Scientist: The binder covers a stretch of helix and several neighbouring loops on a bacterial protein-tyrosine-phosphatase.

The target sequence is MADTKTILIVCTGNSCRSPMAEGLLKKALQDAGRLNTEVISAGVIAVDGSVVSEHSIEAMSEIGIDISGYRTSALTADLIRKADIILVMEKIHLFSVTDMVPEAKEKTFLLREFAADEANPAADPAVPDPIGRPPEYYKRCRDLLQKATEEIFKKL

The starting binder is DRRRRRRFLGLTKKEMEYYELYRRFRRAVKKVAKELSKSGGSGEEIEALERIYGVFERFVERKLEAA

Predicted complex (target, then binder):
């Protein structure tokens, strides 16, 4: 088992996708009694201290996970350096992370590729942004992230 | 250094031009988001800005993948 201490999950705004992924992975770790692993999230254009999307809060509440108290964090070089593993939603986020901290390339992965089995690679590894869409798009995103984080947890 | 950044990102010269455009847009959007947050701007304005940024992200990503 890898000796991973901090997992940073990155999306564009830290308001929709990465908070859901953070909550899902935290829940999996908590349920397994794994208290040594920190999960945090940030957004490429996020400002510190904003709120998570109501649709994301509702989608997560349906599966018993409360993210209503989460606040957004700006993606910074300090957070990137702190992380042992960085999981991003789309390839453009990987470029943004690597541009900020070039040496982070070796610990930065597309979330769905990191989750994927080599025998069954994802055809489209992106996690599409649900922002501005009806609530069912957030629930589809949650389901996609839930499946991915279950597999990611097994690799931790 | 643009050359060093190009090498670490694995981009062709043309792809790097699109990525530099993305970097400038990202900087501008972050500044506007920060100013809106300070002035008590609504969450709707920040969400709208994020939606527009997302369109630009996808546009640039397609250009970086078109090889």
């Amino acid at each position: 088992m890898a000796d991973t201490k901090t997992i940073l999950i990155v999306c564009t705004g830290n308001s929709c996708r990465s908070p859901m992924a953070e909550g899902l992975l935290k829940k999996a770790l908590q349920d397994a009694g794994r208290l040594n692993t920190e999960v945090i999230s940030a957004g490429v254009i996020a400002v510190d201290g904003s709120v998570v999307s109501e649709h994301s809060i509702e989608a997560m509440s349906e599966i018993g996970i409360d993210i209503s108290g989460y606040r957004t964090s700006a993606l910074t070089a300090d957070l990137i350096r702190k992380a042992d593993i960085i999981l991003v939603m789309e390839k453009i986020h990987l470029f943004s992370v690597t541009d900020m901290v070039p040496e982070a390339k070796e610990k930065t992965f597309l979330l769905r590729e990191f989750a994927a089995d080599e025998a069954n690679p994802a055809a489209d590894p992106a996690v599409p942004d649900p922002i501005g869409r009806p609530p069912e798009y957030y629930k589809r995103c949650r389901d996609l992230l839930q499946k991915a984080t279950e597999e990611i947890f097994k690799k931790l | 250094d643009r050359r060093r950044r190009r090498r670490f990102l694995g981009l062709t010269k043309k792809e790097m031009e699109y990525y530099e455009l993305y970097r400038r847009f990202r900087r501008a959007v972050k500044k506007v988001a920060k100013e809106l947050s300070k002035s008590g701007g609504s969450g709707e304005e920040i969400e709208a800005l994020e939606r527009i940024y997302g369109v630009f992200e996808r546009f640039v990503e397609r250009k970086l993948e078109a090889a």

What does that surface offer?

Colleague: Nonpolar side chains, including target I45, I92, F95 and I131, lie among polar and acidic ones such as S96, E90 and D99. Every structure and binding outcome here is a computed prediction, with nothing measured. Each variant is compared with the parent, the best design so far.

Scientist: Binder Y19 touches target F95 and D99 and hydrogen-bonds to the F95 backbone. Binder E57 hydrogen-bonds to target T12 and H93, touches I92 and sits near E90. Do Y19N and E57N improve, impair or maintain binding?

Colleague: They likely impair it. The variant has no reliable modelled placement. Shortening both side chains may remove too much support.

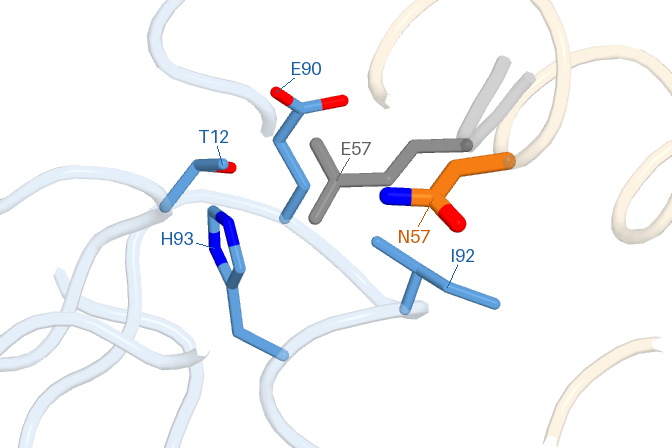
E57N near target T12, E90, I92 and H93, with the old side chain gray, the new one orange and target residues blue. Dashes in these pictures mark polar contacts in a single prediction; a bond that most other predictions lack is treated as absent in the text.

Scientist: Binder K30 rests against target I45, and binder E47 against I131. Does binding survive K30M and E47I intact?

Colleague: Yes, it is predicted to stay about the same, so the parent stays. Both replacements keep those contacts, suggesting that neither charge is essential. Binder R26 trades its bonds with target S96 and D99 for one to the V44 backbone.

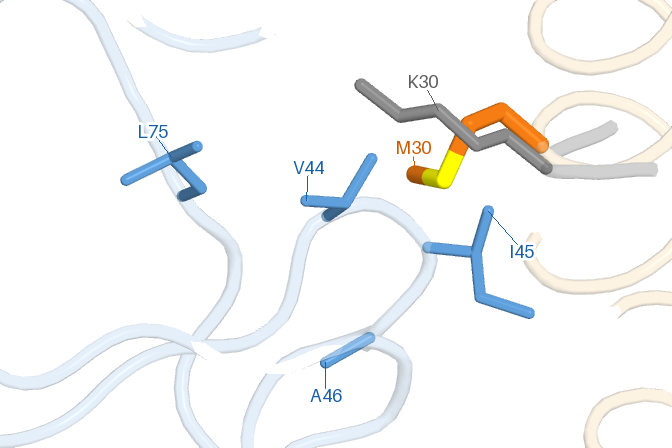
K30M beside target V44, I45, A46 and L75.

Scientist: Would Y19E and E57L help or hurt, replacing the ring against target F95 and the hydrogen bonds to T12 and H93?

Colleague: Hurt, by prediction, and no dependable pose emerges. Glutamate would bring negative charge near target D99, and leucine's side chain cannot hydrogen-bond. Either could be responsible.

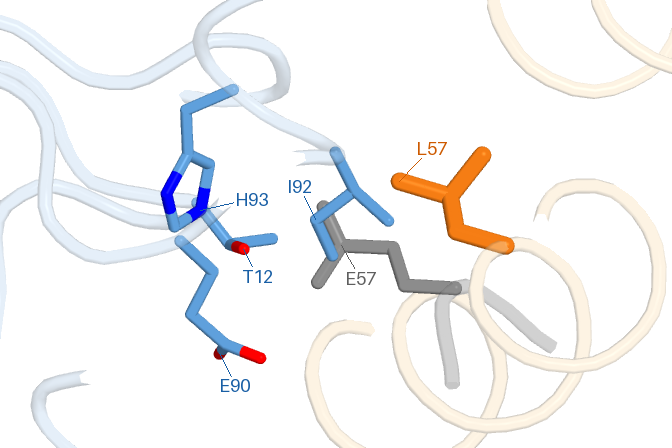
E57L with target T12, E90, I92 and H93.

Scientist: Binder R51 lies against target I131. What do you estimate for R51L with E57D, which shortens the acid bonded to T12 and H93?

Colleague: Binding is likely impaired. L51 still meets I131, but D57 loses both hydrogen bonds while remaining near the like charge of target E90. Aspartate may be too short, though its effect isn't isolated.

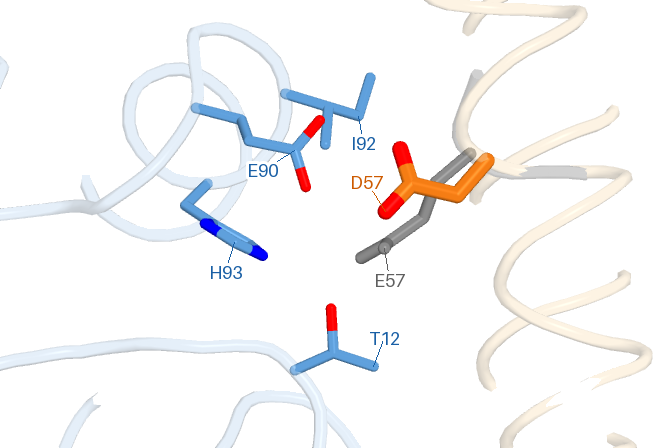
E57D with target T12, E90, I92 and H93.

Scientist: Binder R5 forms a salt bridge with target D99, L9 touches F95 and T98, K30 touches I45, and L64 touches F95. Does binding withstand R5K, L9I, K30Y and L64F?

Colleague: No, it is predicted to weaken. The complex is too uncertain to show contacts, so I can't single out a mutation.

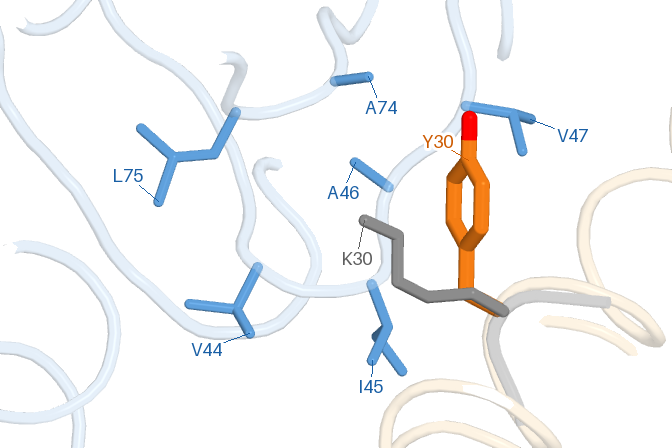
K30Y among target V44, I45, A46, V47, A74 and L75.

Scientist: Binder Y22 touches target I92 and hydrogen-bonds to S96, while R23 pairs with D99. Would Y22K and R23K help or hurt, together with K30Q by target I45 and R51M by I131?

Colleague: They are expected to hurt. The replacements keep those interactions, and Q30 even bonds to the target's V44 backbone. However, binder L9 loses target F95 and binder E57 packs less against T12, so the wider fit may suffer.

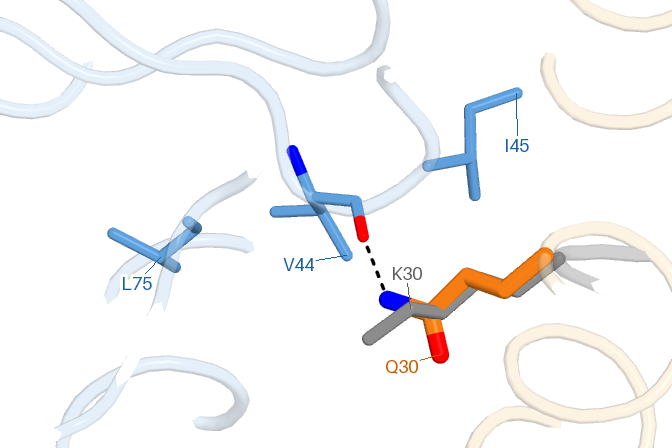
K30Q near target V44, I45 and L75.

Scientist: How would you rate Y19N with R51L, changing the residues against target F95 and D99 and against I131?

Colleague: They likely impair binding. L51 keeps I131, while N19 keeps F95 but loses the backbone bond and D99. Binder R5, F8 and L9 also lose contacts, suggesting that the ring at 19 helps seat the first helix.

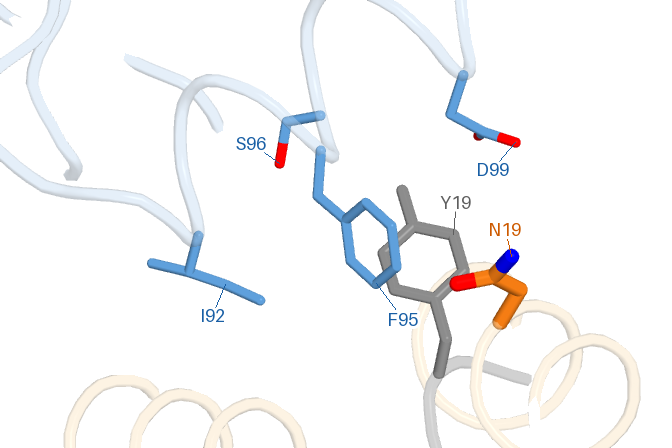
Y19N with target I92, F95, S96 and D99.

Scientist: Binder S37 only grazes target V47, and binder G43 has no lasting contact. Does binding hold up with S37F and G43Q?

Colleague: Yes, and it is predicted to improve, making this the new parent. F37 covers target V47, G49 and S50, and Q43 reaches V51. The larger side chains probably bury a loop that was left mostly exposed.

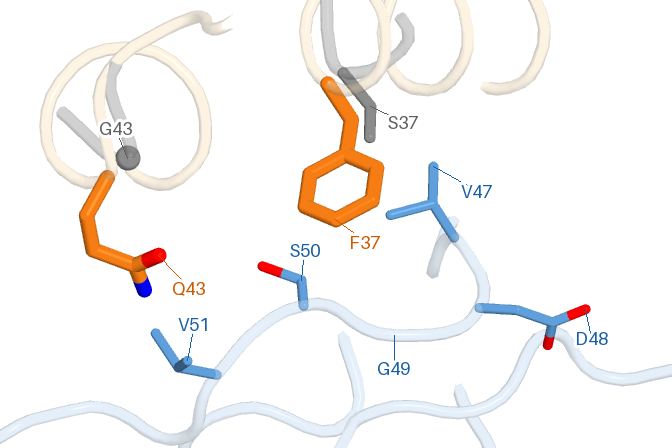
S37F and G43Q along target V47, D48, G49, S50 and V51.

Scientist: With binder F37 on that loop and I46 brushing target S50, would F37Y and I46V help or hurt?

Colleague: Hurt, according to the prediction. Y37 keeps the packing and adds a hydrogen bond to the target's G49 backbone, while V46 makes no persistent contact. The new bond may not repay the cost of taking a hydroxyl out of water, or the smaller valine may be responsible.

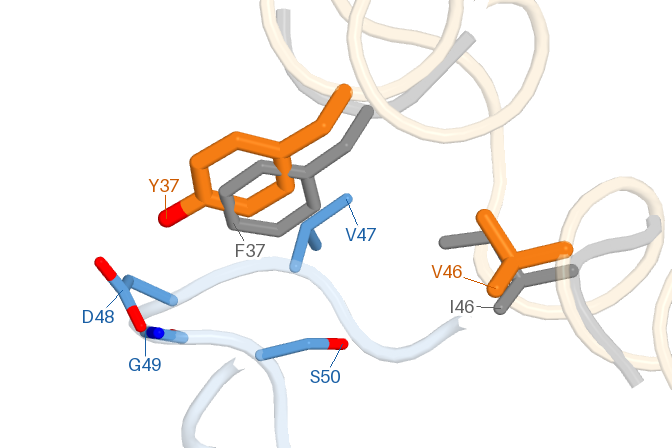
F37Y and I46V beside target V47, D48, G49 and S50.

Scientist: Binder F8 touches target T98 and P102, and L11 and Y19 both touch F95. Binder E61 bonds to the K91 backbone, near E90. What is your estimate for F8L, L11F, Y19F and E61M?

Colleague: Binding likely improves, and all four carry forward. L8 keeps P102, F11 and F19 meet F95, and M61 lies across K91, I92 and F95. More nonpolar cover and less repulsion from E90 plausibly outweigh the hydrogen bonds lost at 19 and 61, and between binder E57 and target H93.

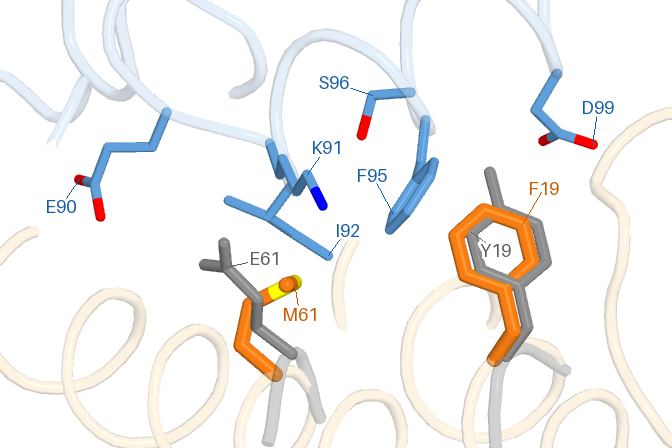
E61M and Y19F with target E90, K91, I92, F95, S96 and D99.

Scientist: Binder F19 touches target F95 and D99, and R23 pairs with D99. Binder A33 skims I45 and V47, and I46 skims S50. Does binding survive F19I, R23N, A33M and I46S?

Colleague: No, the prediction is weaker. I19 loses D99, N23 loses the salt bridge, M33 gains nothing and S46 has no steady partner. Binder R27 picks up a salt bridge to D99, apparently without making up the difference.

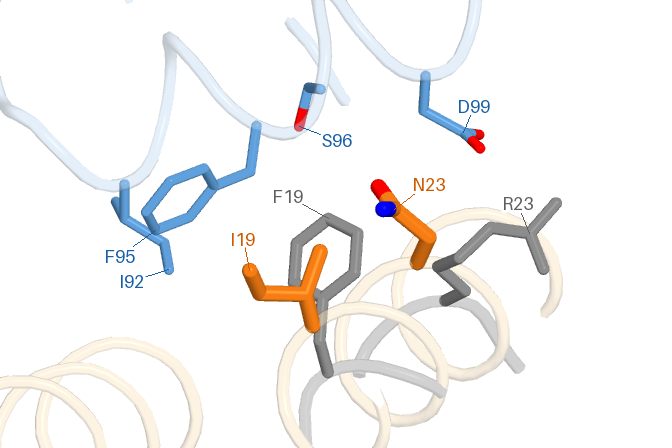
F19I and R23N with target I92, F95, S96 and D99.

Scientist: Binder R5 still pairs with target D99, and E57 bonds to T12 and touches I92. Would R5Q and E57Y help or hurt?

Colleague: They are predicted to hurt. Q5 makes an uncharged hydrogen bond to D99. Y57 keeps I92 and bonds to target E90, but leaves T12. Losing that anchor may matter more than easing repulsion, though the change at 5 could contribute.

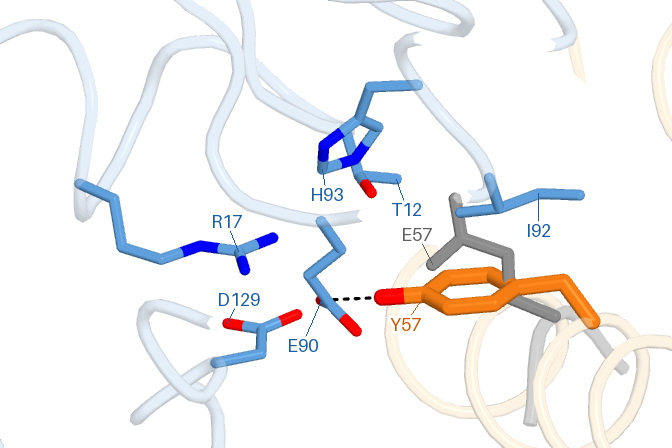
E57Y among target T12, R17, E90, I92, H93 and D129.

Scientist: What would you estimate for R5F and V29T, changing that salt bridge to target D99 and a contact with I45?

Colleague: They likely improve binding, and this becomes the parent. F5 lies against target T98 and D99, and T29 keeps I45. Packing at 5 seems able to replace the salt bridge, perhaps because other binder arginines already serve D99, but neither mutation is tested alone.

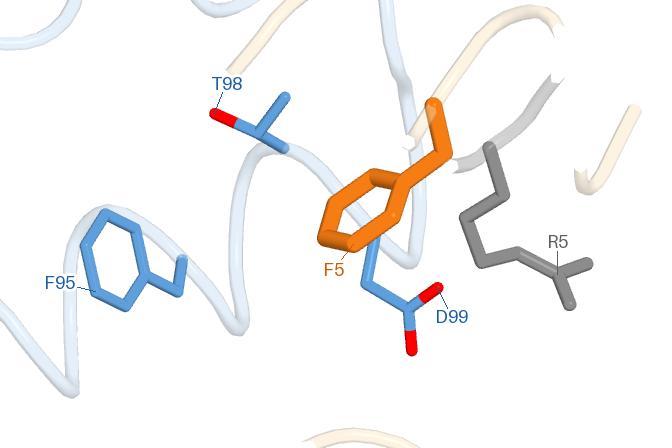
R5F beside target F95, T98 and D99.

Scientist: Binder K34 grazes target V47, F37 covers the V47 loop, and E47 touches I131. Binder E50 meets G13 and I131 and hydrogen-bonds to S15. Does binding come through K34S, F37Y, E47R and E50D intact?

Colleague: No, it is expected to weaken. S34 stays marginal, Y37 again bonds to target G49, and R47 hardly reaches I131. D50 loses G13 and S15 and sits near the acidic target D129, a plausible cost of shortening it.

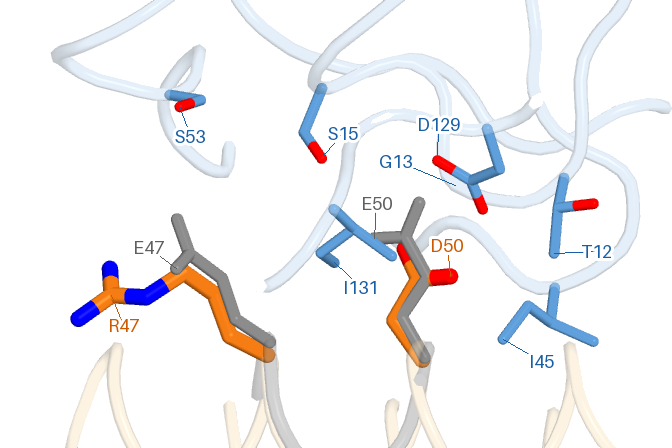
E50D and E47R with target T12, G13, S15, I45, S53, D129 and I131.

Scientist: Binder D1 has no regular contact, F5 touches target T98 and D99, L8 touches T98, P102 and K105, and L64 touches F95. Would D1G, F5I, L8V and L64M help or hurt?

Colleague: Help, by prediction, so this is the new parent. G1 stays free, while I5 and M64 keep the old contacts. V8 gives up T98 and P102 but makes a backbone hydrogen bond with target K105, and binder R4 now meets P102. Smaller side chains may let the first helix settle better.

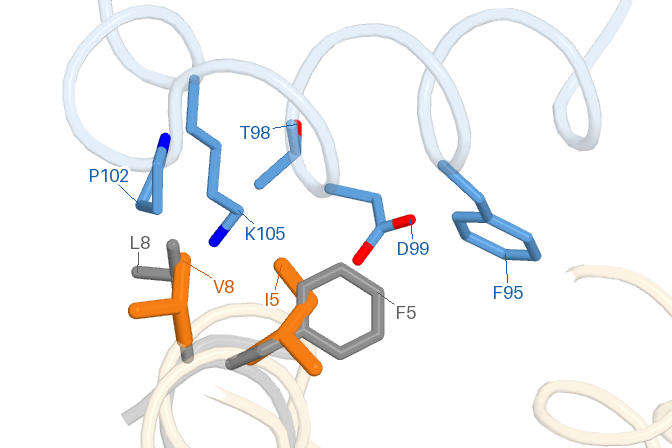
L8V and F5I near target F95, T98, D99, P102 and K105.

Scientist: Binder I5 sits against target T98 and D99, and K30 against I45. Do I5F and K30A improve, impair or maintain binding?

Colleague: They likely impair it, so the parent stays. F5 adds target P102 and A30 still touches I45, but binder R4 loses P102 and R23 packs less against D99. Phenylalanine featured in an earlier gain, so the cause may be its changed neighbours or the shorter residue at 30.

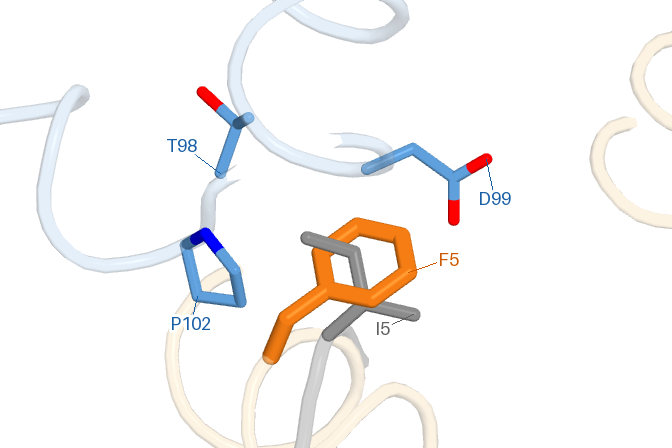
I5F with target T98, D99 and P102.

Scientist: Which design is best overall?

Colleague: The parent formed by D1G, F5I, L8V and L64M, which also carries L11F, Y19F, V29T, S37F, G43Q and E61M. Its modelled interface is confident, and its predicted binding is far better than the starting binder's.

Its sequence is GRRRIRRVLGFTKKEMEYFELYRRFRRATKKVAKELFKSGGSQEEIEALERIYGVFERFVMRKMEAA

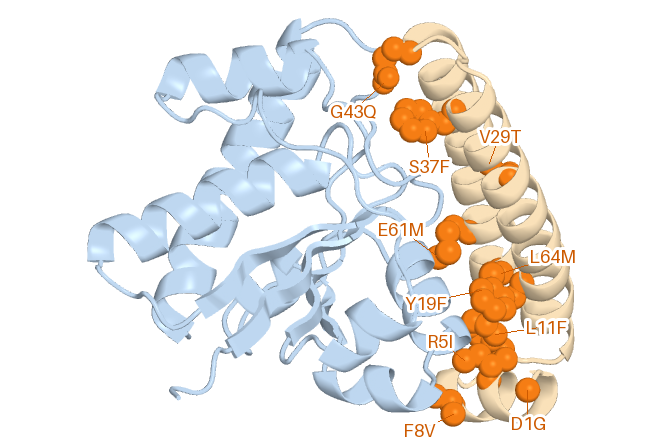
The whole final complex, with the target pale blue, the binder pale orange and side chains that differ from the start as orange spheres.

Scientist: So what does this target want from a binder?

Colleague: The predictions favor nonpolar cover around target I92 and F95, supplied by binder L9, F11, F19, M61 and M64, with compact side chains at 5 and 8 toward T98 and K105. They favor phenylalanine at binder 37 and glutamine at 43 along the target's V47 to V51 loop. Binder Y22 and R26 bond to target S96, R23 and R26 pair with D99, and the long glutamates at binder 50 and 57 reach S15 and T12.

Because the mutations come in groups, the cautions are tentative. The predictions argue against losing the aromatic ring at binder 19, replacing E57, shortening E50 or I46, and putting tyrosine at 37.